# Redesigning a Nanobody Against Thioredoxin, One Change at a Time

The target is thioredoxin from an archaeon of the TACK group, and the binder is a nanobody. Residues are numbered sequentially along each chain.

Target sequence: MNGMTDIIELDESSFKKFVNRKTHSLVYFWAPWCNPCKHMTPIVEKISKKYGERISIGKVDVSTNPEIASKYFIAAVPTFILFKEGTILEVLVGAVAERRLESMIKGFITEEEEEEFSI

Starting nanobody: DVQLVESGGGLVQPGGSLRLSCAASGRPISIVPMGWFRQAPGKAREFVVAIRFAGRTYDAVSLEGRFTISRDNAKNTVYLQINSLRPEDTAVYYCASVSVITSGFPISESDYAYWGQGTLVTVSS

Predicted complex (target, then binder):
Amino acid sequence: MNGMTDIIELDESSFKKFVNRKTHSLVYFWAPWCNPCKHMTPIVEKISKKYGERISIGKVDVSTNPEIASKYFIAAVPTFILFKEGTILEVLVGAVAERRLESMIKGFITEEEEEEFSI
Amino acid sequence: DVQLVESGGGLVQPGGSLRLSCAASGRPISIVPMGWFRQAPGKAREFVVAIRFAGRTYDAVSLEGRFTISRDNAKNTVYLQINSLRPEDTAVYYCASVSVITSGFPISESDYAYWGQGTLVTVSS
């Protein structure tokens, strides 16, 4: 199993460092009792294998990390937040199609690459 | 708790410009969408403009792009720049914040949980 392609389980001790990385970080908020998350988790795992070398992908179980969920005003799971250097770039609330989640990720990765070449 | 305090209202001439400020406390403004609403005398409060993550904004089409929202995360402050002021822009302007993180732009009054007391803008006729 390759650590770069695995979804990182986040808690209070690891969350802040993870979202403050210089590269993009996707955080998947979920819970064991969340039925839509049962469909989304395999999709997130698929995305992680495809994009894990270009973005960091982590997950937060809101049932065991309520303070993180409260800090970001999470009222529903699944929720996806894309971060860069601690700044929120985009939020998707609720179950979404794989293509929608992939399109969000690709849009920001592509935008960064274009800006890098221009500077 | 979350508090929003608007300032910068006053009397202005038609065609003039004005910048309103909304100082927020109790939460970082960078985490949730923020919006401006206004209420003209005798009318319902109406949506003006909202700002989301990464500086994305959405404004009411009827305002013809004359209203621009911005923010300064370091000062935890949201601004409303109003250009080409008209007498019909006379209203109390309200800053507002949602209670939970959202996917889109909250354009309905009912999407917002926290409200400032408002600041009056009067455009002479």

The structures, and the effects of every change, were computed from models of the interface; none was measured in an experiment.

## 1. p.Arg56Tyr

This variant replaced a charged CDR2 side chain of the nanobody with an aromatic one. The predicted effect on affinity was close to neutral, so the starting design remained the baseline. Arg56 had formed a salt bridge with the target's Glu90, and its side chain had hydrogen-bonded to the backbone of the target's Leu89. Tyr56 gave up both and made only slight contact with Leu89 and Phe108 of the target. The lost charge pairing would be expected to cost something, and the contacts do not show what made up for it.

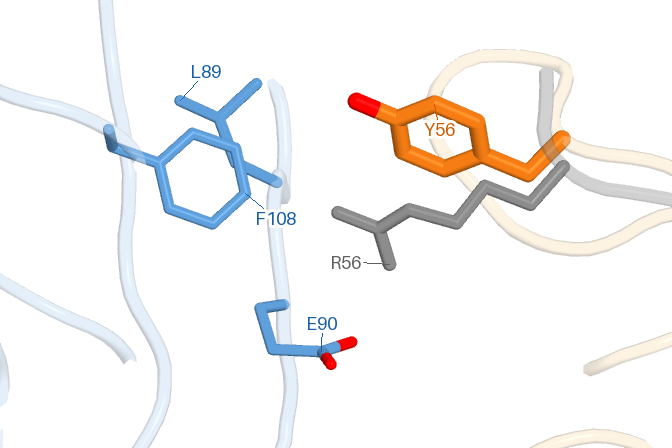
Close-up of p.Arg56Tyr near the target's Leu89, Glu90 and Phe108, with the old side chain in gray, the new one in orange and the target in blue. These views use one predicted model apiece and draw its polar contacts as dashes; the text counts only contacts that most of the models share.

## 2. p.Ile31Asp

Here a greasy CDR1 residue became a negatively charged one. The variant was a far poorer predicted binder, and the baseline stayed as it was. In the baseline, Ile31 lay against two aromatic residues of the target, Tyr72 and Phe73. The model could not place Asp31 reliably, so its new contacts are unknown. A likely reason for the drop is that a charged group is a poor partner for an aromatic, largely nonpolar surface.

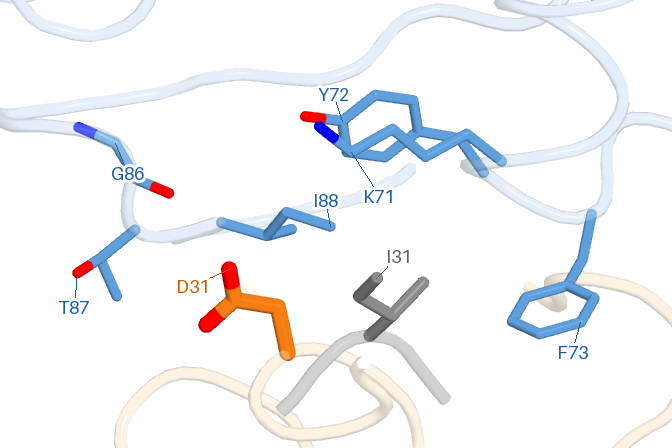
Close-up of p.Ile31Asp, with the target's Lys71, Tyr72, Phe73, Gly86, Thr87 and Ile88 drawn.

## 3. p.Val32Lys

The next change, also in CDR1, put a long, positively charged side chain where a small nonpolar one had been. It was predicted to impair binding, by a plain margin, and was not kept. Val32 had rested against the target's Phe73, and Lys32 still did. Nearby, the nanobody's Ile31 picked up a contact with the target's Ile88, which did not rescue the variant. Lysine's charge probably suits a nonpolar neighbor less well than valine does.

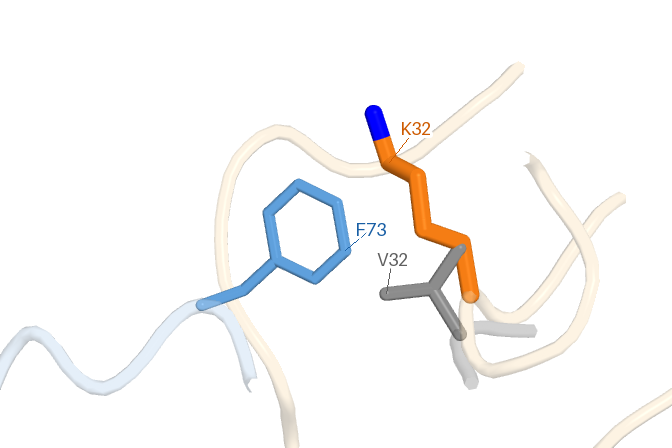
Close-up of p.Val32Lys beside the target's Phe73.

## 4. p.Val32Leu

At the same CDR1 position, valine was exchanged for leucine, which is slightly larger and equally nonpolar. The variant was expected to enhance affinity, and it became the new baseline. The listed contact was the same before and after: the side chain lay against the target's Phe73. Leucine's extra bulk may cover more of that aromatic ring, though the contacts alone do not prove it.

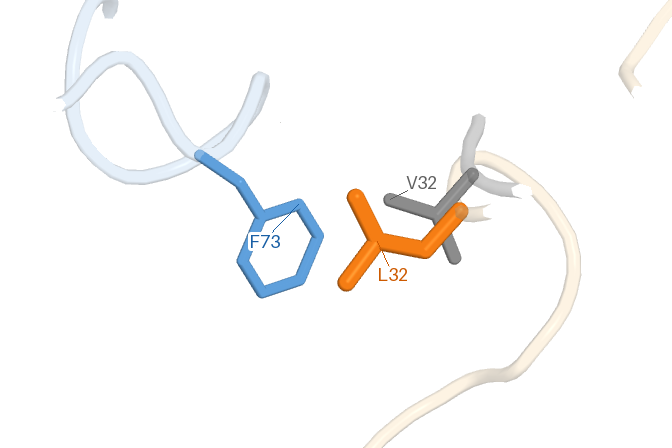
Close-up of p.Val32Leu beside the target's Phe73.

## 5. p.Arg52Asn

This change swapped a charged CDR2 arginine for a shorter, neutral asparagine. The predicted effect was strongly negative, and p.Val32Leu remained the baseline. Arg52 had formed a salt bridge with the target's Glu90. Asn52 had no dependable placement in the model, but having no charge, it cannot form a salt bridge wherever it sits. Losing that pairing is the likeliest explanation.

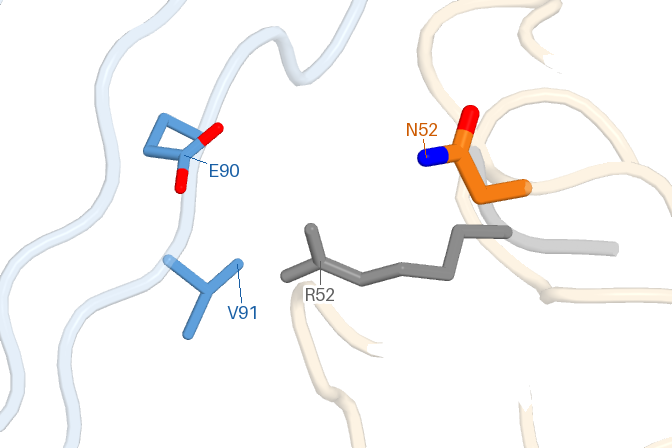
Close-up of p.Arg52Asn, with the target's Glu90 and Val91 drawn.

## 6. p.Ser103Leu

In CDR3, a small polar serine gave way to a bulkier, nonpolar leucine. Affinity was expected to fall sharply, and the change was dropped. The side chain of Ser103 had hydrogen-bonded to the backbone of the target's Val93. Leucine's side chain cannot make a hydrogen bond, which probably accounts for at least part of the loss. The position of Leu103 itself was too uncertain to interpret.

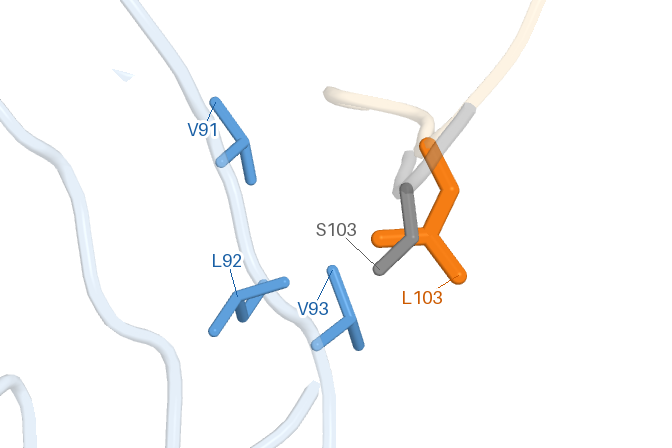
Close-up of p.Ser103Leu, with the target's Val91, Leu92 and Val93 drawn.

## 7. p.Arg56Lys with p.Ile101Gly

Two changes were made together: arginine to lysine in CDR2, and isoleucine to glycine in CDR3. The pair was a far poorer predicted binder, and the baseline did not move. Arg56 had contacted the target's Leu89 and Glu90 as described in the first trial. Ile101 had packed against Phe73, Ile74 and Val91 of the target, while its backbone hydrogen-bonded to the backbone of Phe73. Neither new residue was placed with confidence. Glycine has no side chain with which to fill a nonpolar contact, which may have mattered, but this trial cannot divide the loss between the two changes.

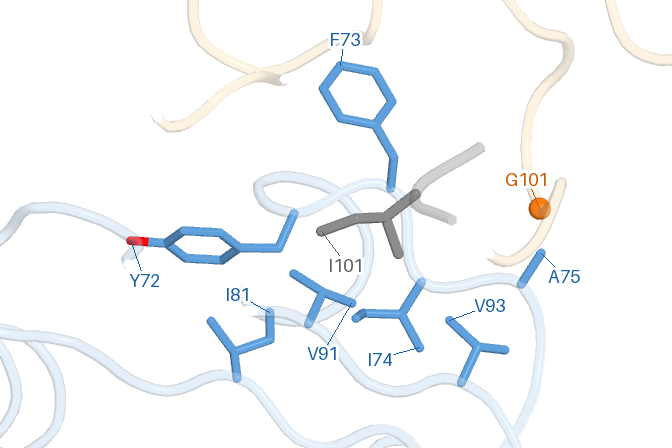
Close-up of p.Ile101Gly, laid onto the earlier design's pose, with the target's Tyr72, Phe73, Ile74, Ala75, Ile81, Val91 and Val93 drawn.

## 8. p.Leu32Ile

Leucine and isoleucine have the same atoms in a different arrangement, and this variant exchanged one for the other in CDR1. It was predicted to impair binding, plainly though not drastically, so Leu32 was retained. Both side chains touched the target's Phe73. Size and polarity are essentially matched, which leaves the difference in shape as a possible cause; the contacts do not settle the matter.

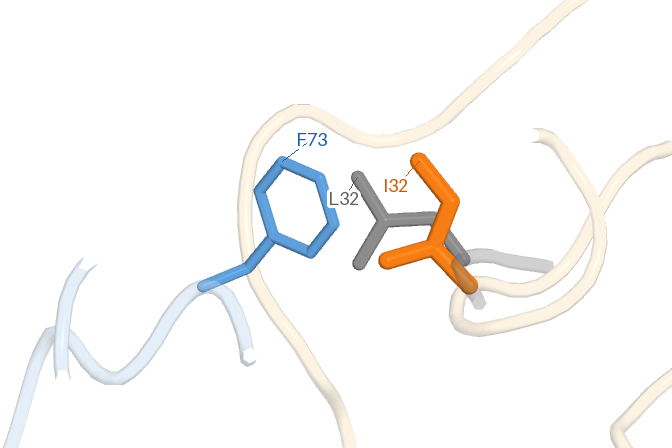
Close-up of p.Leu32Ile beside the target's Phe73.

## 9. p.Ile101Thr

In CDR3, a nonpolar isoleucine became a smaller threonine carrying a hydroxyl group. The predicted effect on affinity was strongly negative, and the baseline was unchanged. Thr101 kept the backbone-to-backbone hydrogen bond with the target's Phe73, and its side chain added hydrogen bonds to the backbones of Tyr72 and Phe73. What it lost was packing against Phe73 and Ile74, keeping only that against Val91. The new polar contacts apparently did not repay the lost nonpolar ones.

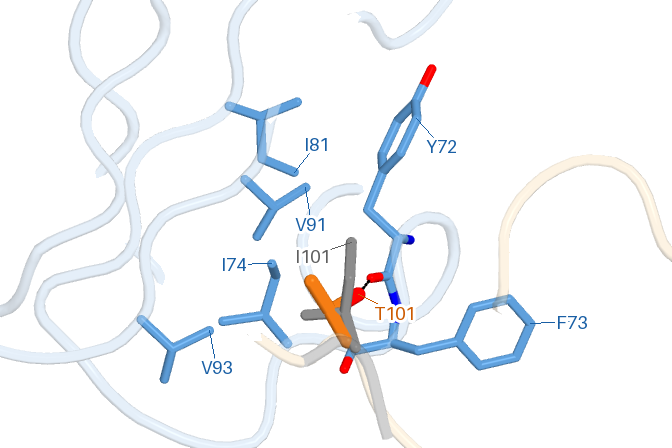
Close-up of p.Ile101Thr, with the target's Tyr72, Phe73, Ile74, Ile81, Val91 and Val93 drawn.

## 10. p.Leu32Asn

This CDR1 change replaced nonpolar leucine with polar asparagine. The variant was expected to reduce affinity by a large margin, and it was set aside. Where Leu32 had packed against the target's Phe73, Asn32 made only marginal contact with it. A polar amide is probably a weaker match for that aromatic ring than a greasy side chain.

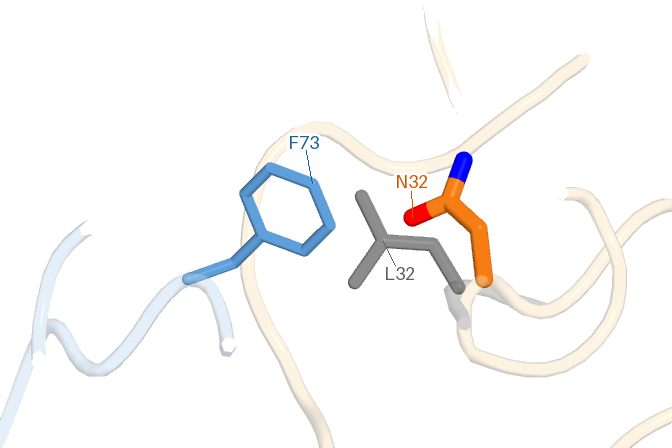
Close-up of p.Leu32Asn beside the target's Phe73.

## 11. p.Leu32Phe with p.Ala54Leu

Two nonpolar residues were enlarged at once, one in CDR1 and one in CDR2. Together they made a far poorer predicted binder, and the baseline stood. Leu32 had packed against the target's Phe73, while Ala54 had made light contact with Thr87 and Ile88. Neither replacement settled into a trustworthy position. Added bulk may have been hard to accommodate, but the trial does not show at which site.

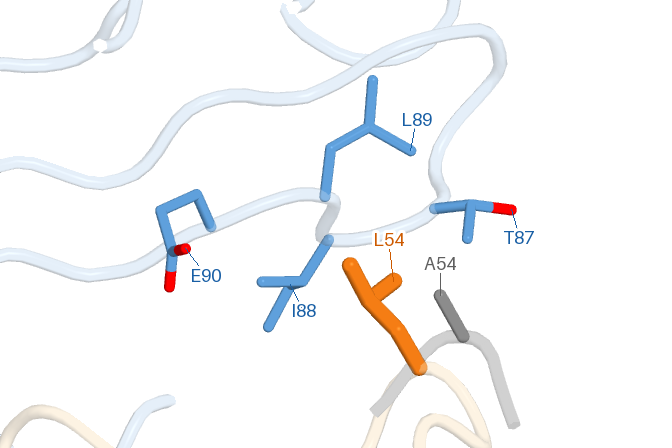
Close-up of p.Ala54Leu, laid onto the earlier design's pose, with the target's Thr87, Ile88, Leu89 and Glu90 drawn.

## 12. p.Arg27Lys

This CDR1 change kept the positive charge but altered the group that carries it. The variant was a plainly poorer predicted binder, so Arg27 stayed. Arginine and lysine both packed against the target's Phe73, and the nanobody's Ile31 gained a contact with Ile88. Nothing in these contacts explains the decline. Arginine's flat, broad end group may simply suit an aromatic neighbor better.

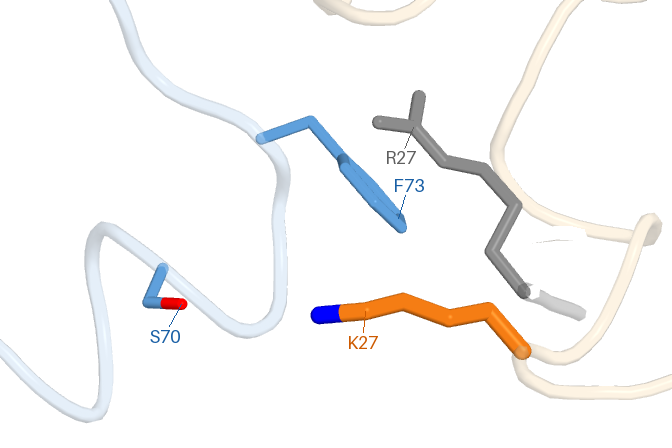
Close-up of p.Arg27Lys, with the target's Ser70 and Phe73 drawn.

## 13. p.Ser103Lys

Back in CDR3, serine was replaced by long, charged lysine. Predicted affinity dropped sharply, and the baseline kept its serine. The side-chain hydrogen bond to the backbone of the target's Val93 disappeared, and Lys103 lay against Leu92 instead. The nanobody's Pro28 also gained a contact with Phe73. These additions seemingly did not make up for the lost hydrogen bond.

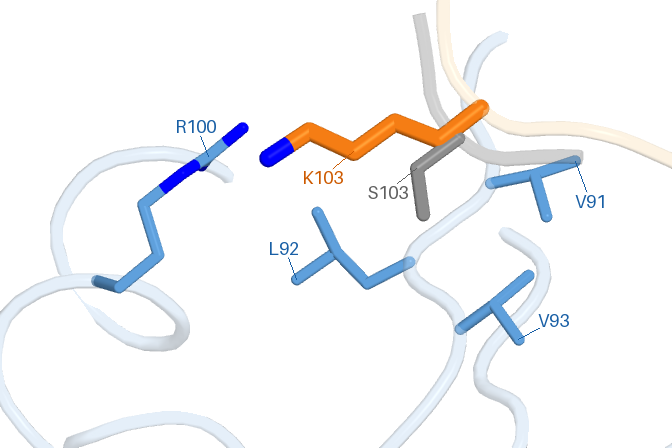
Close-up of p.Ser103Lys, with the target's Val91, Leu92, Val93 and Arg100 drawn.

## 14. p.Phe53Tyr

In CDR2, phenylalanine became tyrosine, which keeps the aromatic ring and adds a hydroxyl group. The change was predicted to improve binding, and it was carried forward alongside p.Val32Leu as the new baseline. Phe53 had packed against Ile88, Leu89, Glu90 and Val91 of the target, while Tyr53 packed against only Ile88 and Val91. Next to it, Ala54 now packed against Leu89 and formed a backbone-to-backbone hydrogen bond with Ile88. That neighboring gain may help explain why fewer direct contacts came with a better prediction.

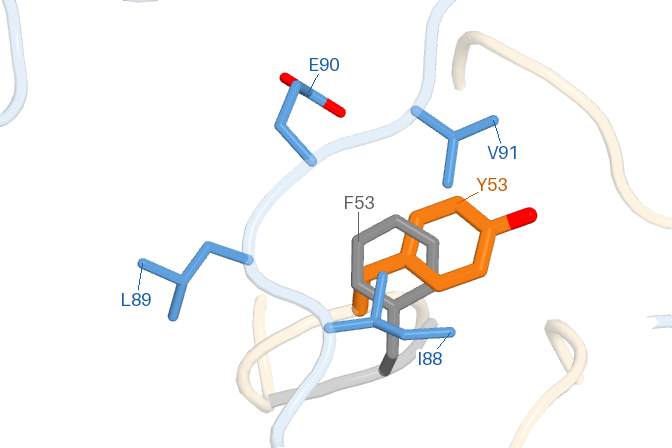
Close-up of p.Phe53Tyr, with the target's Ile88, Leu89, Glu90 and Val91 drawn.

## 15. p.Ser99Ala with p.Glu109Pro

Two CDR3 changes came together: serine to the slightly smaller, nonpolar alanine, and glutamate to the rigid, uncharged proline. The pair was a better predicted binder, and both changes joined the baseline. Residue 99 only grazed the target's Phe73 before and after, and residue 109 had no lasting contact with the target in either form. The contacts therefore do not explain the gain. Proline might steady the loop, but that is a guess, and the credit cannot be assigned to either change.

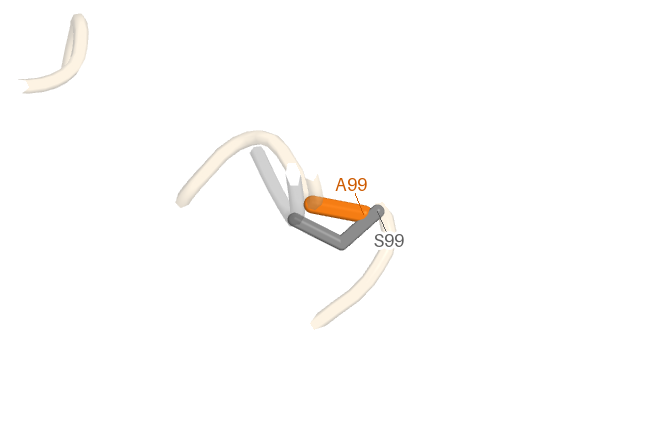
Close-up of p.Ser99Ala, where no target residue is close enough to be drawn.

## 16. p.Tyr53Val

This CDR2 variant exchanged aromatic tyrosine for the much smaller valine. It was expected to reduce affinity severely, and Tyr53 was kept. Tyr53 had packed against the target's Ile88 and Val91, whereas Val53 had no reliable position in the model. Valine is nonpolar too, so the loss of size and of the aromatic ring is the more likely problem.

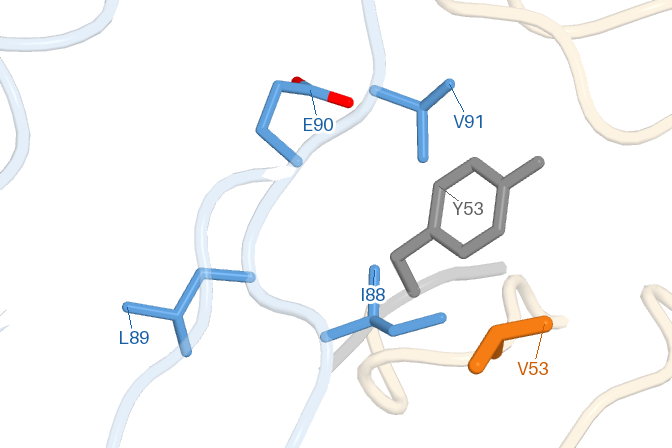
Close-up of p.Tyr53Val, laid onto the earlier design's pose, with the target's Ile88, Leu89, Glu90 and Val91 drawn.

## 17. p.Ile101Thr, on the updated baseline

The CDR3 change from isoleucine to threonine was tried a second time, now with the later changes in place. The predicted effect was once more strongly negative, and the baseline held. Ile101 had packed against Phe73, Ile74, Ile81 and Val91 of the target; Thr101 kept Ile74 and Val91 but lost the packing with Phe73 and Ile81. The backbone hydrogen bond to Phe73 survived, and the threonine side chain gained one to the backbone of Tyr72. As before, the reduced nonpolar packing is the probable cost.

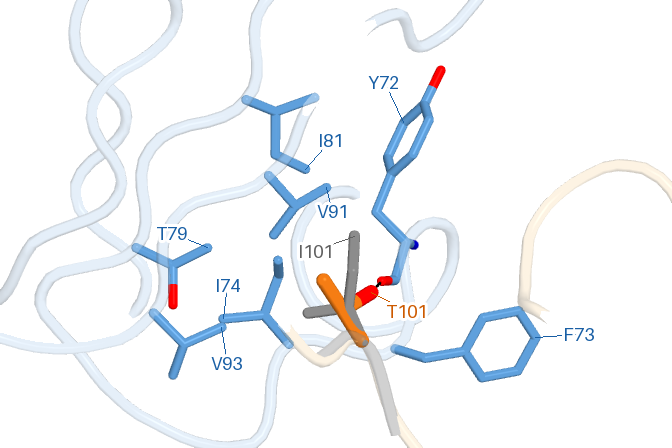
Close-up of p.Ile101Thr on the updated baseline, with the target's Tyr72, Phe73, Ile74, Thr79, Ile81, Val91 and Val93 drawn.

## 18. p.Ile31Gln with p.Val100Ile

One change put a polar glutamine in CDR1, and the other slightly enlarged a nonpolar CDR3 residue. The combination was predicted to impair binding by a large margin, and neither change was adopted. The listed contacts hardly differed: residue 31 still packed against the target's Phe73, and residue 100 against Ala75. Glutamine's polarity is a plausible weakness beside an aromatic ring, but the two effects were never separated.

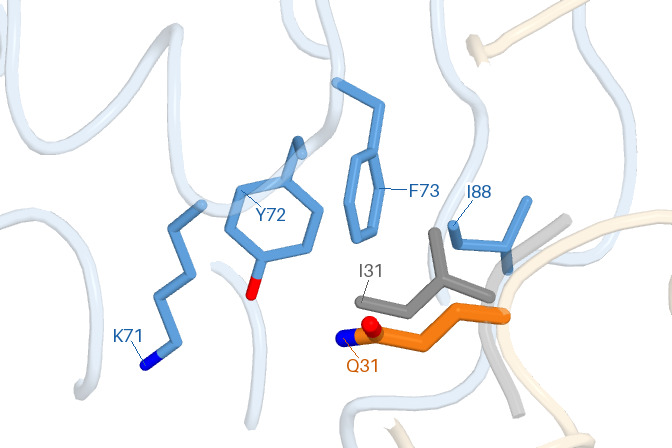
Close-up of p.Ile31Gln, with the target's Lys71, Tyr72, Phe73 and Ile88 drawn.

## The final design

The best design overall was the baseline reached with p.Ser99Ala and p.Glu109Pro. It combined those two changes with p.Val32Leu and p.Phe53Tyr, and was a far better predicted binder than the starting nanobody.

Final nanobody: DVQLVESGGGLVQPGGSLRLSCAASGRPISILPMGWFRQAPGKAREFVVAIRYAGRTYDAVSLEGRFTISRDNAKNTVYLQINSLRPEDTAVYYCASVAVITSGFPISPSDYAYWGQGTLVTVSS

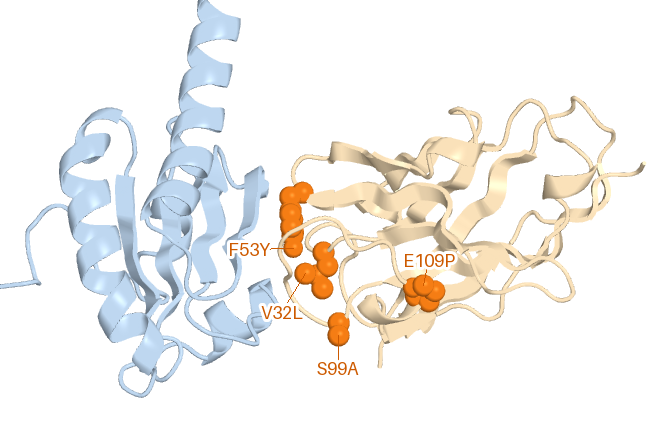
The whole final complex, with the target in pale blue, the nanobody in pale orange, and the side chains that differ from the start shown as orange spheres.

## What this target wants from a binder

The predictions favor a nonpolar core ringed by a few well-placed polar contacts. The target's Phe73 is the center of that core. Position 32 of the nanobody does best with leucine: valine and isoleucine were predicted to be weaker, as was lysine, and asparagine much weaker. Phenylalanine was tried there only alongside another change, so its own effect is unknown. Position 31 favors isoleucine. Aspartate was strongly disfavored, and glutamine fell in a pair that leaves some doubt. Position 27 prefers arginine to lysine, even though both carry a positive charge.

Position 101 in CDR3 calls for a full-sized nonpolar side chain reaching Phe73, Ile74, Ile81 and Val91. Threonine failed there on two baselines despite adding hydrogen bonds, so extra polar contacts should not be bought with lost packing. Position 53 favors an aromatic residue against Ile88 and Val91, with tyrosine ahead of phenylalanine and valine far behind.

Among the polar positions, Arg52 looks the most valuable, pairing with the target's Glu90. Arg56 reaches the same glutamate but seems more replaceable, since tyrosine was predicted to do about as well. Position 103 favors a small serine over leucine or lysine. Its hydrogen bond to Val93 may not be the whole reason, because in the final model Ser103 simply packs against Leu92 and Val93.

Some questions remain open. Larger residues at positions 54 and 100 appeared only in losing pairs, so keeping alanine and valine there is the cautious choice rather than a proven need. The gain from p.Ser99Ala and p.Glu109Pro belongs to the pair, and it is a reminder that a predicted improvement need not come from a new contact with the target.